Side-chain changes in a nanobody against TolA

An aspartate stands out on the target, the cell envelope integrity protein TolA from Enterobacterales. It lies in a strand near the end of the chain, a negative charge set between a leucine and a phenylalanine. That strand, its neighbouring strands and the adjoining helices make up the site considered here.

The target sequence, which may represent one domain of the protein, was: STTQPPKFYTLDMSSKISSYAAAIKTAVEMQMFEPEAYAGKMCTVRISIQRDGTLNSAIAEGGDPKLCKAAITAVTHAKIPPAPDENTWQIFKNAPLDFR

The starting nanobody was: EVQLVESGGGLVQPGGSLRLSCAASGFLFIDYYMSWVRQAPGKGLEWVATIGRIFDSIDYVDSVKGRFTISRDNAKKSLYLQMNSLRAEDTAVYYCAASKFYTRDPEGGFDYRGQGTLVTVSS

Folding the sequences together gives this model.
Amino acid sequence: STTQPPKFYTLDMSSKISSYAAAIKTAVEMQMFEPEAYAGKMCTVRISIQRDGTLNSAIAEGGDPKLCKAAITAVTHAKIPPAPDENTWQIFKNAPLDFR
Amino acid sequence: EVQLVESGGGLVQPGGSLRLSCAASGFLFIDYYMSWVRQAPGKGLEWVATIGRIFDSIDYVDSVKGRFTISRDNAKKSLYLQMNSLRAEDTAVYYCAASKFYTRDPEGGFDYRGQGTLVTVSS
């Protein structure tokens, strides 16, 4: 016979935040072409997104002009998933994305 | 008022471990690069590690790679440094620091720095 321990669920806000950050990173990185061409360069793109992941804007805040253009293009083409809950979206709704 | 409050320092034997914490308040945490810098007795400041904002890009000084792990919890507005395999040369006051721009310059690149927590590694 088998015994299962009692399941105990705690609200883990940091895990959802980390998972959503990783999801955004993955979606954007899939749209980056020739990332090795920008080795040693940096760019910050500030994004505004809706709760369902719809991109409102992507604006370069500084960095290498060529990398920033590539980064904005990648963000614009990315399929950013919906935020898993309201609290997570509130953290990411206006977020700086660092490309380096 | 901006505050960076470090904790978790102490006395530990070589080969031991410590976990440092830094509680941040008074600024928009997700907009800042977070770093650890340290100052050994009688020495200048040394940059130890930086963690990026959304993408969590991470850099370490070579002497701590493989032994230290920086992390952040954006919901709790907290920064951490897990220090393993500690050596006598890791003895220092460890400072939490925040900057709007990426920097490894411990002397002039940070917007905010805490009061520090002492780590002593001694037999």
């Amino acid at each position: 016979s088998t015994t299962q321990p009692p399941k105990f669920y705690t609200l883990d806000m940091s895990s959802k935040i980390s998972s959503y950050a990783a999801a955004i990173k993955t979606a954007v990185e899939m749209q980056m072409f020739e990332p090795e061409a920008y080795a040693g360069k940096m760019c910050t793109v500030r994004i505004s997104i809706q709760r369902d992941g719809t991109l409102n804007s992507a604006i370069a805040e500084g960095g290498d002009p060529k990398l920033c253009k590539a980064a904005i293009t990648a963000v614009t083409h990315a399929k950013i998933p919906p935020a898993p809950d309201e609290n997570t979206w509130q953290i990411f709704k206006n977020a700086p994305l660092d490309f380096r | 008022e901006v505050q960076l409050v470090e904790s978790g320092g102490g006395l530990v034997q070589p080969g031991g471990s410590l976990r440092l914490s830094c509680a941040a308040s008074g600024f928009l945490f997700i907009d800042y690069y977070m770093s650890w810098v340290r100052q050994a007795p009688g020495k200048g400041l040394e940059w130890v590690a930086t963690i990026g904002r959304i993408f969590d890009s991470i850099d370490y000084v070579d002497s701590v790679k493989g032994r230290f792990t920086i992390s952040r919890d954006n919901a709790k507005k907290s920064l951490y440094l897990q220090m393993n395999s500690l050596r006598a040369e890791d003895t220092a006051v460890y400072y939490c620091a925040a900057s709007k721009f990426y920097t490894r310059d411990p002397e002039g690149g940070f917007d905010y720095r805490g009061q520090g927590t002492l780590v002593t590694v001694s037999s």

Residues are numbered sequentially along each chain, without an antibody numbering scheme. All the structures and outcomes described here were computed, and none was measured. Each round altered the best design so far, called the parent, and was judged against it. The starting nanobody could not be placed reliably on TolA, so there were no initial contacts to reason from.

Round 1 made the change D59Q in CDR2, which was predicted to impair binding. Glutamine removed a negative charge and lengthened the side chain while keeping it polar. Neither design had a dependable position on the target, so the loss could not be tied to a contact, and Asp59 stayed.

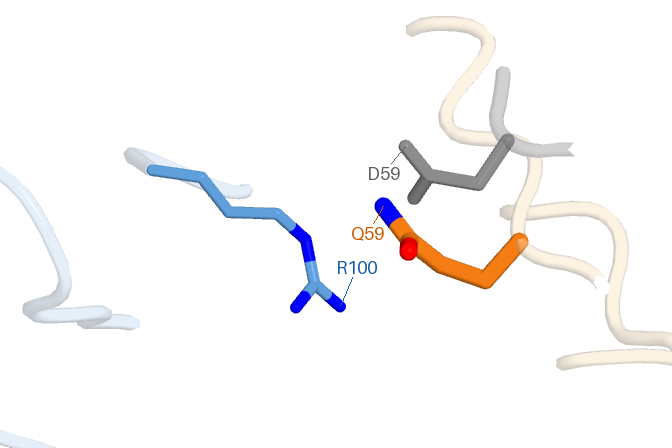
D59Q is shown with the old side chain in gray, the new one in orange and target Arg100 in blue. These views use one predicted model apiece and draw its polar contacts as dashes; some don't hold up in repeat predictions, and the text doesn't count them.

In round 2, D31R in CDR1 was predicted to impair binding. This reversed a charge and put a long, flexible side chain in place of a short one. The complex remained too uncertain to show why that hurt, and the change was set aside.

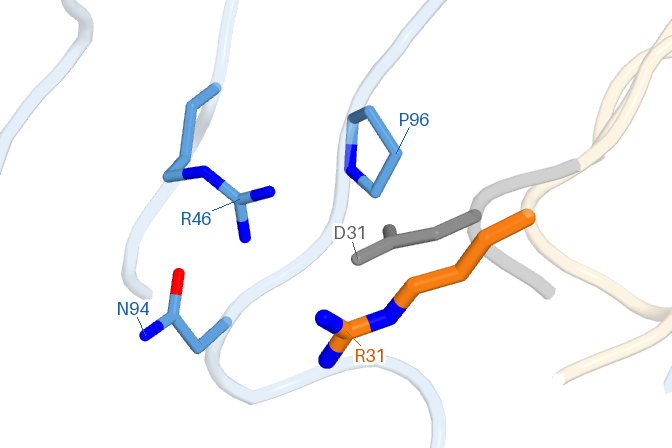
D31R is shown with target Arg46, Asn94 and Pro96.

Round 3 combined two CDR1 changes, L28T/D31R, and the pair was predicted to impair binding. Trading a hydrophobic leucine for a smaller, polar threonine did not rescue the charge reversal. No trustworthy interface emerged, and the parent was kept.

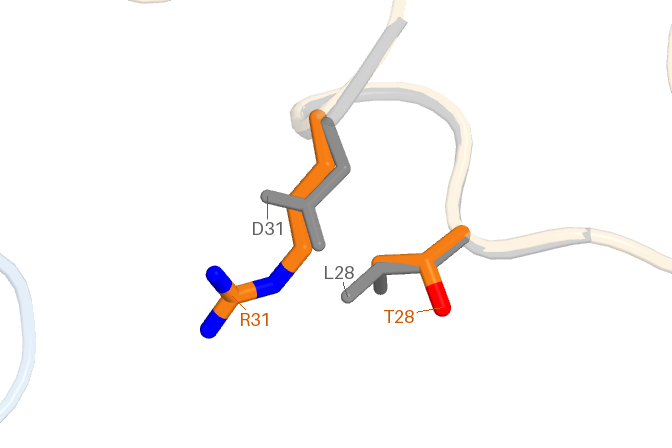
L28T/D31R is shown with the old binder laid onto the new pose and no target residue near enough to draw.

The changes in round 4, F55T/S57R in CDR2, were predicted to impair binding. The loop lost an aromatic ring and gained a bulky positive side chain. With both altered together and the binding mode unresolved, neither could be singled out, and both were dropped.

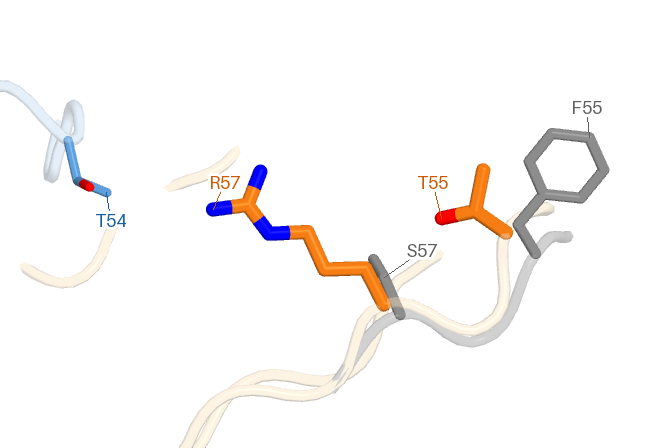
F55T/S57R is shown with target Thr54, the old binder laid onto the new pose.

Round 5 tried R53K in CDR2, and it was predicted to impair binding. Lysine kept the charge but lacked arginine's flat guanidinium group, with its wider choice of hydrogen bonds. This hinted that charge alone was not enough here, though no reliable structure backed the inference. Arg53 was retained.

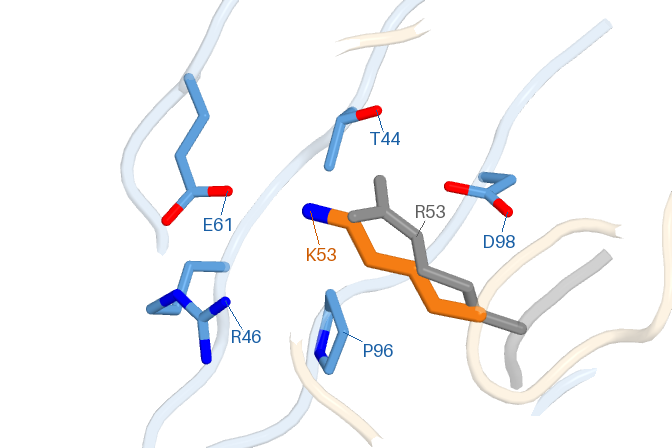
R53K is shown among target Thr44, Arg46, Glu61, Pro96 and Asp98.

With D31Q in round 6, the prediction was again impaired binding. This time the CDR1 charge was neutralized, and the variant still found no definite seat on TolA. In the starting background, aspartate had fared better than either glutamine or arginine, and it remained in the parent.

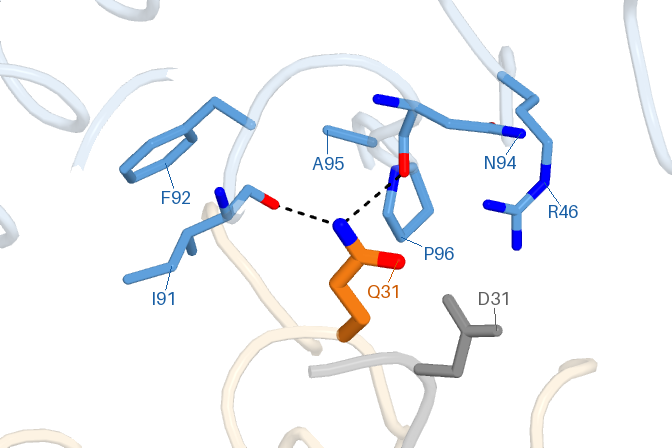
D31Q is shown with target Arg46, Ile91, Phe92, Asn94, Ala95 and Pro96.

Round 7 introduced F55N/S57N, which was predicted to impair binding. As in round 4, a polar residue replaced the CDR2 phenylalanine, so lost hydrophobic surface was a possible common cause. But binder Ser57 had changed both times too, and neither complex was placed with confidence. The pair was discarded.

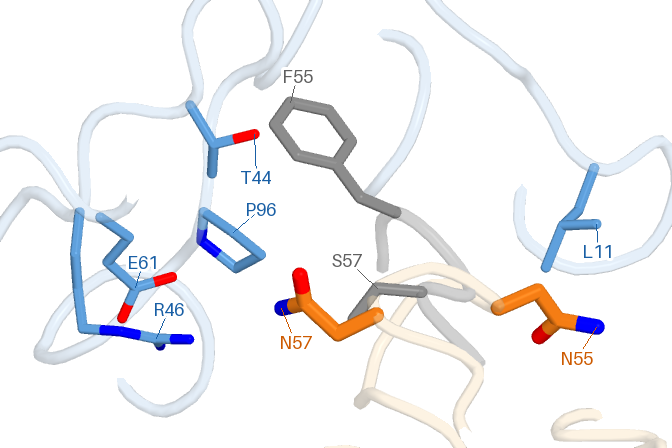
F55N/S57N is shown with target Leu11, Thr44, Arg46, Glu61 and Pro96, the old binder laid onto the new pose.

In round 8, L28T/Y33L left predicted binding about the same. Both CDR1 side chains became smaller, and the nanobody's orientation stayed uncertain. The changes might each have been harmless, or their effects might have cancelled. The parent was not replaced.

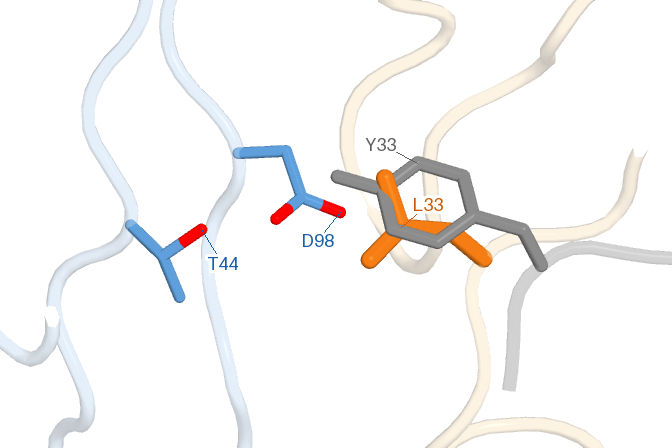
The Y33L change is shown with target Thr44 and Asp98.

Round 9 tested Y33S alone, and this was predicted to impair binding. Serine kept a hydroxyl but gave up the tyrosine ring. Taken with the preceding round, that suggested binder position 33 benefited from some nonpolar bulk, although there were no dependable contacts to confirm it. The serine was not kept.

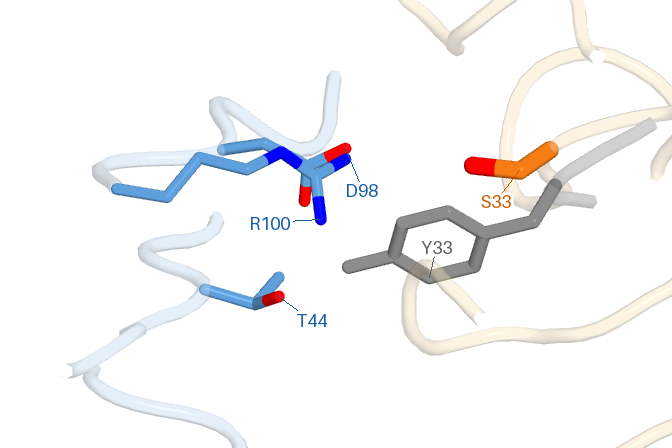
Y33S is shown beside target Thr44, Asp98 and Arg100.

R53L, in round 10, was predicted to impair binding. Leucine removed both the charge and the side-chain hydrogen bonding at this CDR2 position, and the pose was still unsettled. Neither a positive nor a hydrophobic substitute had matched arginine, so the starting design remained the parent.

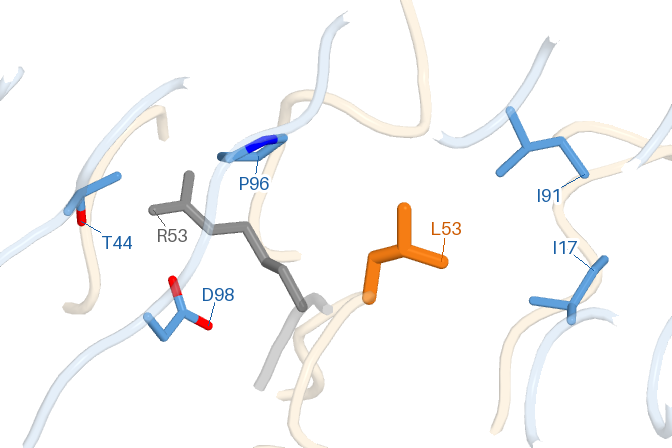
R53L is shown with target Ile17, Thr44, Ile91, Pro96 and Asp98.

Round 11 paired a CDR1 change with one in CDR3, Y33L/F101R, and together they were predicted to improve binding. The nanobody now had a credible position on TolA where its parent had none. Yet binder Leu33 only grazed target Asp98, and binder Arg101 only just reached target Glu61. An arginine might suit that acidic neighbour better than a phenylalanine, but such faint contacts did not really explain the gain. Neither change had been tested alone, so the credit belonged to the pair, and both were carried forward.

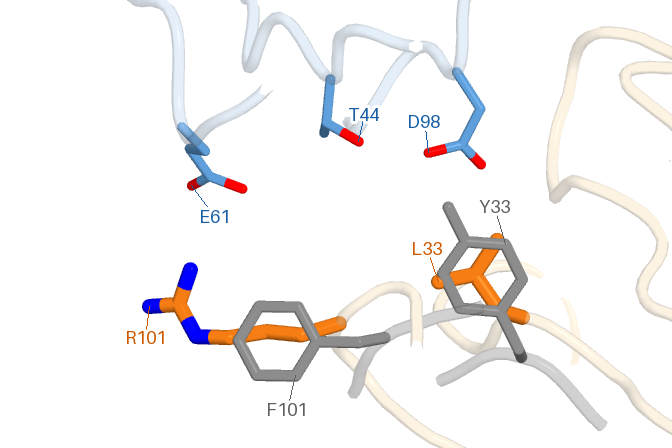
Y33L/F101R is shown with target Thr44, Glu61 and Asp98.

Round 12 applied D31R to this new parent, where it was predicted to improve binding. Binder Asp31 had formed a salt bridge with target Arg46. Arg31 gave that up, hydrogen bonded to the backbone of target Gln90 and Ile91, and lay against Ile91. Arginine suits such a role, since its tip can donate hydrogen bonds to backbone carbonyls while its aliphatic stem rests on a hydrophobic side chain.

The interface shifted elsewhere too. Binder Leu28 met target Tyr9, binder Leu33 settled against target Asp98, and binder Arg53 gained a main-chain hydrogen bond with the backbone of that same aspartate. Meanwhile binder Phe55 lost contact with Asp98, and binder Asp56 lost its salt bridge to target Lys25. The identical change had been unfavorable in round 2, so its value apparently depended on the background supplied by Y33L/F101R. Arg31 joined the parent.

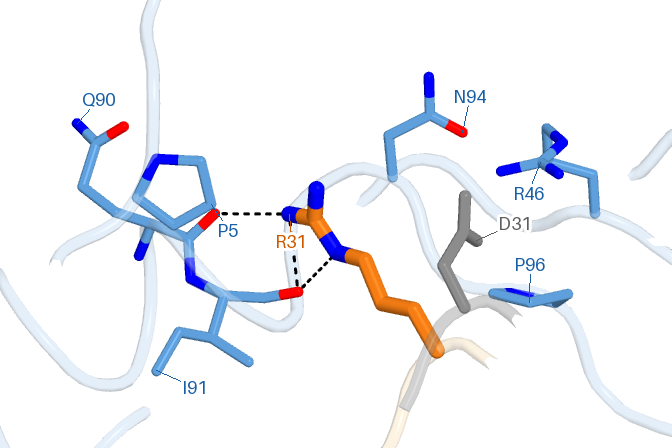
D31R is shown with target Pro5, Arg46, Gln90, Ile91, Asn94 and Pro96.

In round 13, F55I in CDR2 was predicted to improve binding greatly. The phenylalanine had leaned mainly on a target helix, touching Lys25, Val28 and Glu29, as well as Phe99 in the strand. Isoleucine kept Val28 and Phe99 but exchanged the charged helical residues for Leu97 and Asp98 along the strand. A compact, branched side chain probably fitted better between helix and strand and let the loop sit closer.

Around it, binder Ser57 gained contact with target Phe99, and framework Asn74 with target Ser18. Contacts between binder Leu28 and target Tyr9, and between binder Ile54 and target Lys25, disappeared. The Ile55 variant became the parent.

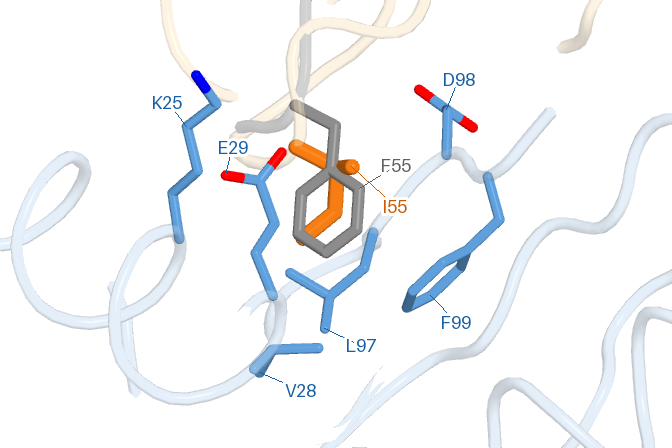
F55I is shown with target Lys25, Val28, Glu29, Leu97, Asp98 and Phe99.

Round 14 made the change D59Y, which was predicted to impair binding severely. In the parent, Asp59 rested against target Arg100 and formed a salt bridge with it. With tyrosine there, the nanobody could no longer be placed reliably. Loss of the charge pairing was a likely cause, perhaps worsened by the ring's bulk, and neutral glutamine had also done poorly in round 1. Asp59 stayed.

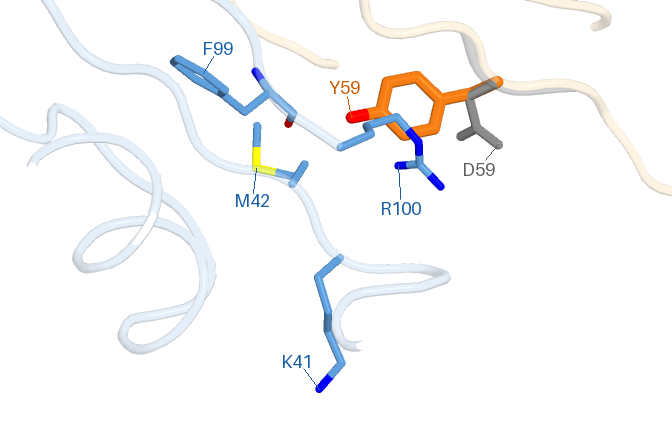
D59Y is shown with target Lys41, Met42, Phe99 and Arg100, the variant laid onto the earlier design's pose.

S57Y followed in round 15 and was predicted to impair binding sharply. Binder Ser57 had hydrogen bonded to the backbone of target Asp98 while tucked against Phe99 and Arg100. The tyrosine variant had no well-defined pose, plausibly because a ring could not fit so near the strand. The larger arginine and asparagine had also appeared here in unfavorable variants, though only alongside other changes. Serine was retained.

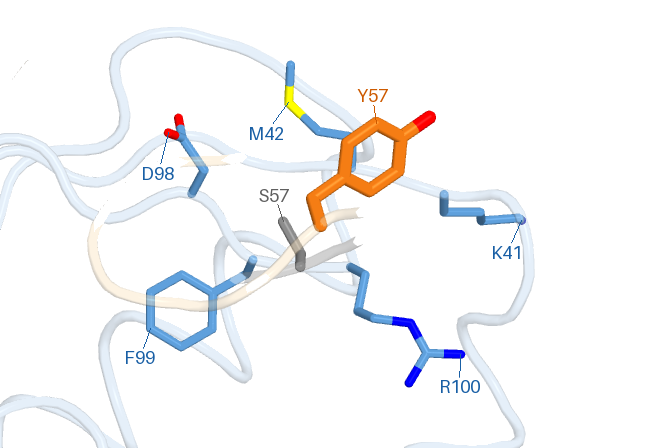
S57Y is shown with target Lys41, Met42, Asp98, Phe99 and Arg100.

Round 16 tried Y102I in CDR3, with essentially no effect on predicted binding. Tyrosine and isoleucine both lay against Met42 in a target loop. That contact seemed to need only nonpolar surface, with no particular call for a ring or a hydroxyl. The parent kept Tyr102.

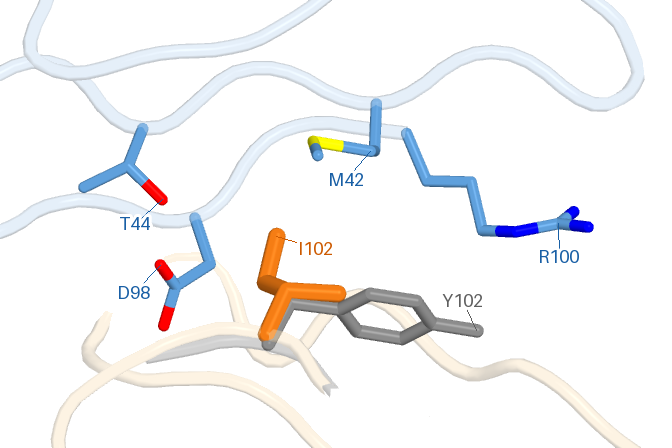
Y102I is shown with target Met42, Thr44, Asp98 and Arg100.

In round 17, R53H was predicted to impair binding by a large margin. Binder Arg53 had packed against target Pro96 and Asp98, holding the aspartate through both a salt bridge and backbone hydrogen bonding, despite the nearby positive charge of target Arg46. Histidine, shorter and mostly uncharged, left the complex without a reliable arrangement. Since lysine and leucine had also fallen short in the starting background, the position probably needed arginine's combination of reach, charge and hydrogen-bond geometry. The change was rejected.

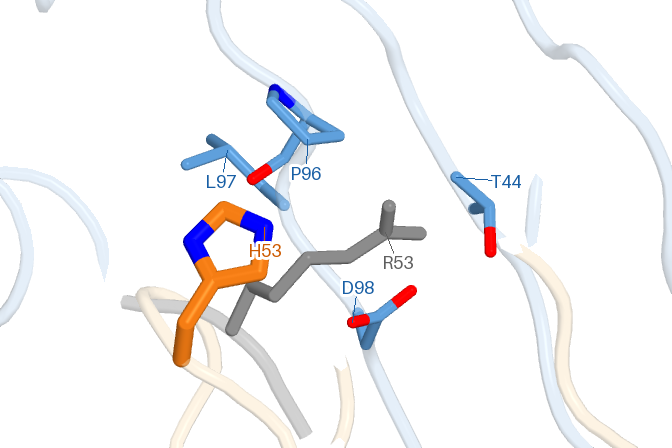
R53H is shown with target Thr44, Pro96, Leu97 and Asp98, the variant laid onto the earlier design's pose.

Round 18 introduced I55Y, and it was predicted to impair binding. Tyrosine kept the isoleucine's contacts with target Val28, Leu97, Asp98 and Phe99, reached on to Glu29 and Met32, and made a backbone hydrogen bond with Asp98. Binder Asp56 also packed against target Lys25 and regained its salt bridge, while binder Ser57 added a main-chain bond to Asp98. These additions did not explain the poorer outcome. Both aromatic residues tried here had ranked below isoleucine, which suggested that a ring carried a cost in fit that extra contacts did not repay. Ile55 stayed.

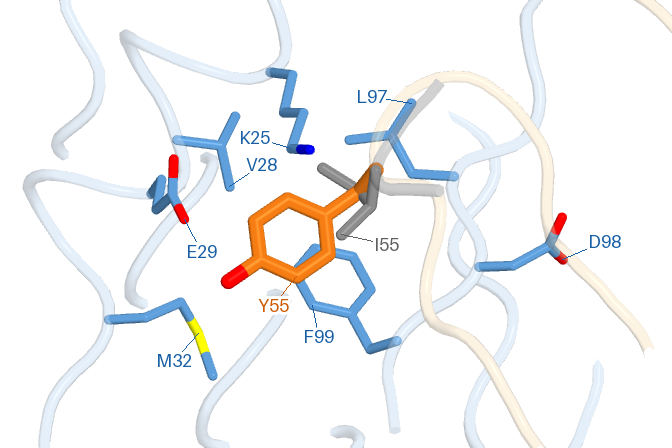
I55Y is shown with target Lys25, Val28, Glu29, Met32, Leu97, Asp98 and Phe99.

The best design overall was the one from round 13, which carried D31R/Y33L/F55I/F101R. It was predicted to bind far better than the start, and its interface was modelled with confidence.

Its sequence was: EVQLVESGGGLVQPGGSLRLSCAASGFLFIRYLMSWVRQAPGKGLEWVATIGRIIDSIDYVDSVKGRFTISRDNAKKSLYLQMNSLRAEDTAVYYCAASKRYTRDPEGGFDYRGQGTLVTVSS

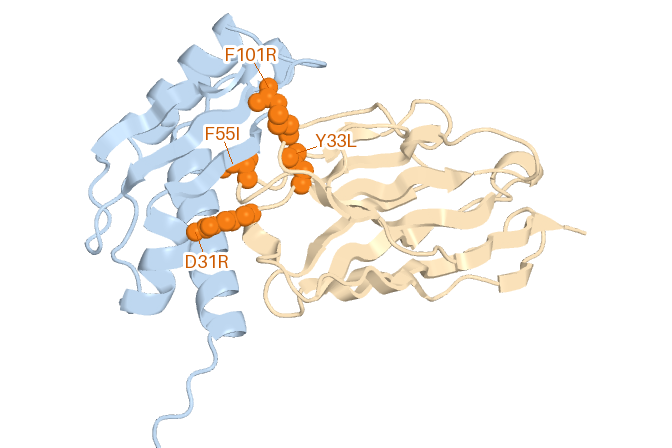
The whole final complex is shown with TolA in pale blue, the nanobody in pale orange and the side chains that differ from the start as orange spheres.

Taken together, the predictions favored a binder that laid CDR2 along the TolA strand around Asp98. They preferred arginine at binder position 53 to pair with that aspartate, a small serine at 57 to hydrogen bond to its backbone, and aspartate at 59 to meet target Arg100. Between strand and helix they favored branched aliphatic side chains. Isoleucine at binder position 55 covered target Val28, Leu97 and Phe99, while binder Ile54, which was never varied, contacted target Ala21, Ile24, Phe92 and Leu97.

CDR1 supported this core, with Leu28 on target Ile91 and Ile30 on target Ile17 and Phe92. Arginine at binder position 31 reached the backbone of target Ile91, but was favored only once Leu33 and Arg101 were present. Of that pair, Leu33 packed against target Asp98, whereas Arg101 had no clear contact in the final model. In CDR3, either tyrosine or isoleucine served at position 102 against target Met42. The predictions argued against replacing binder Arg53, removing the charge at 59, adding bulk at 57 or putting an aromatic ring at 55, even when the ring touched more of the target.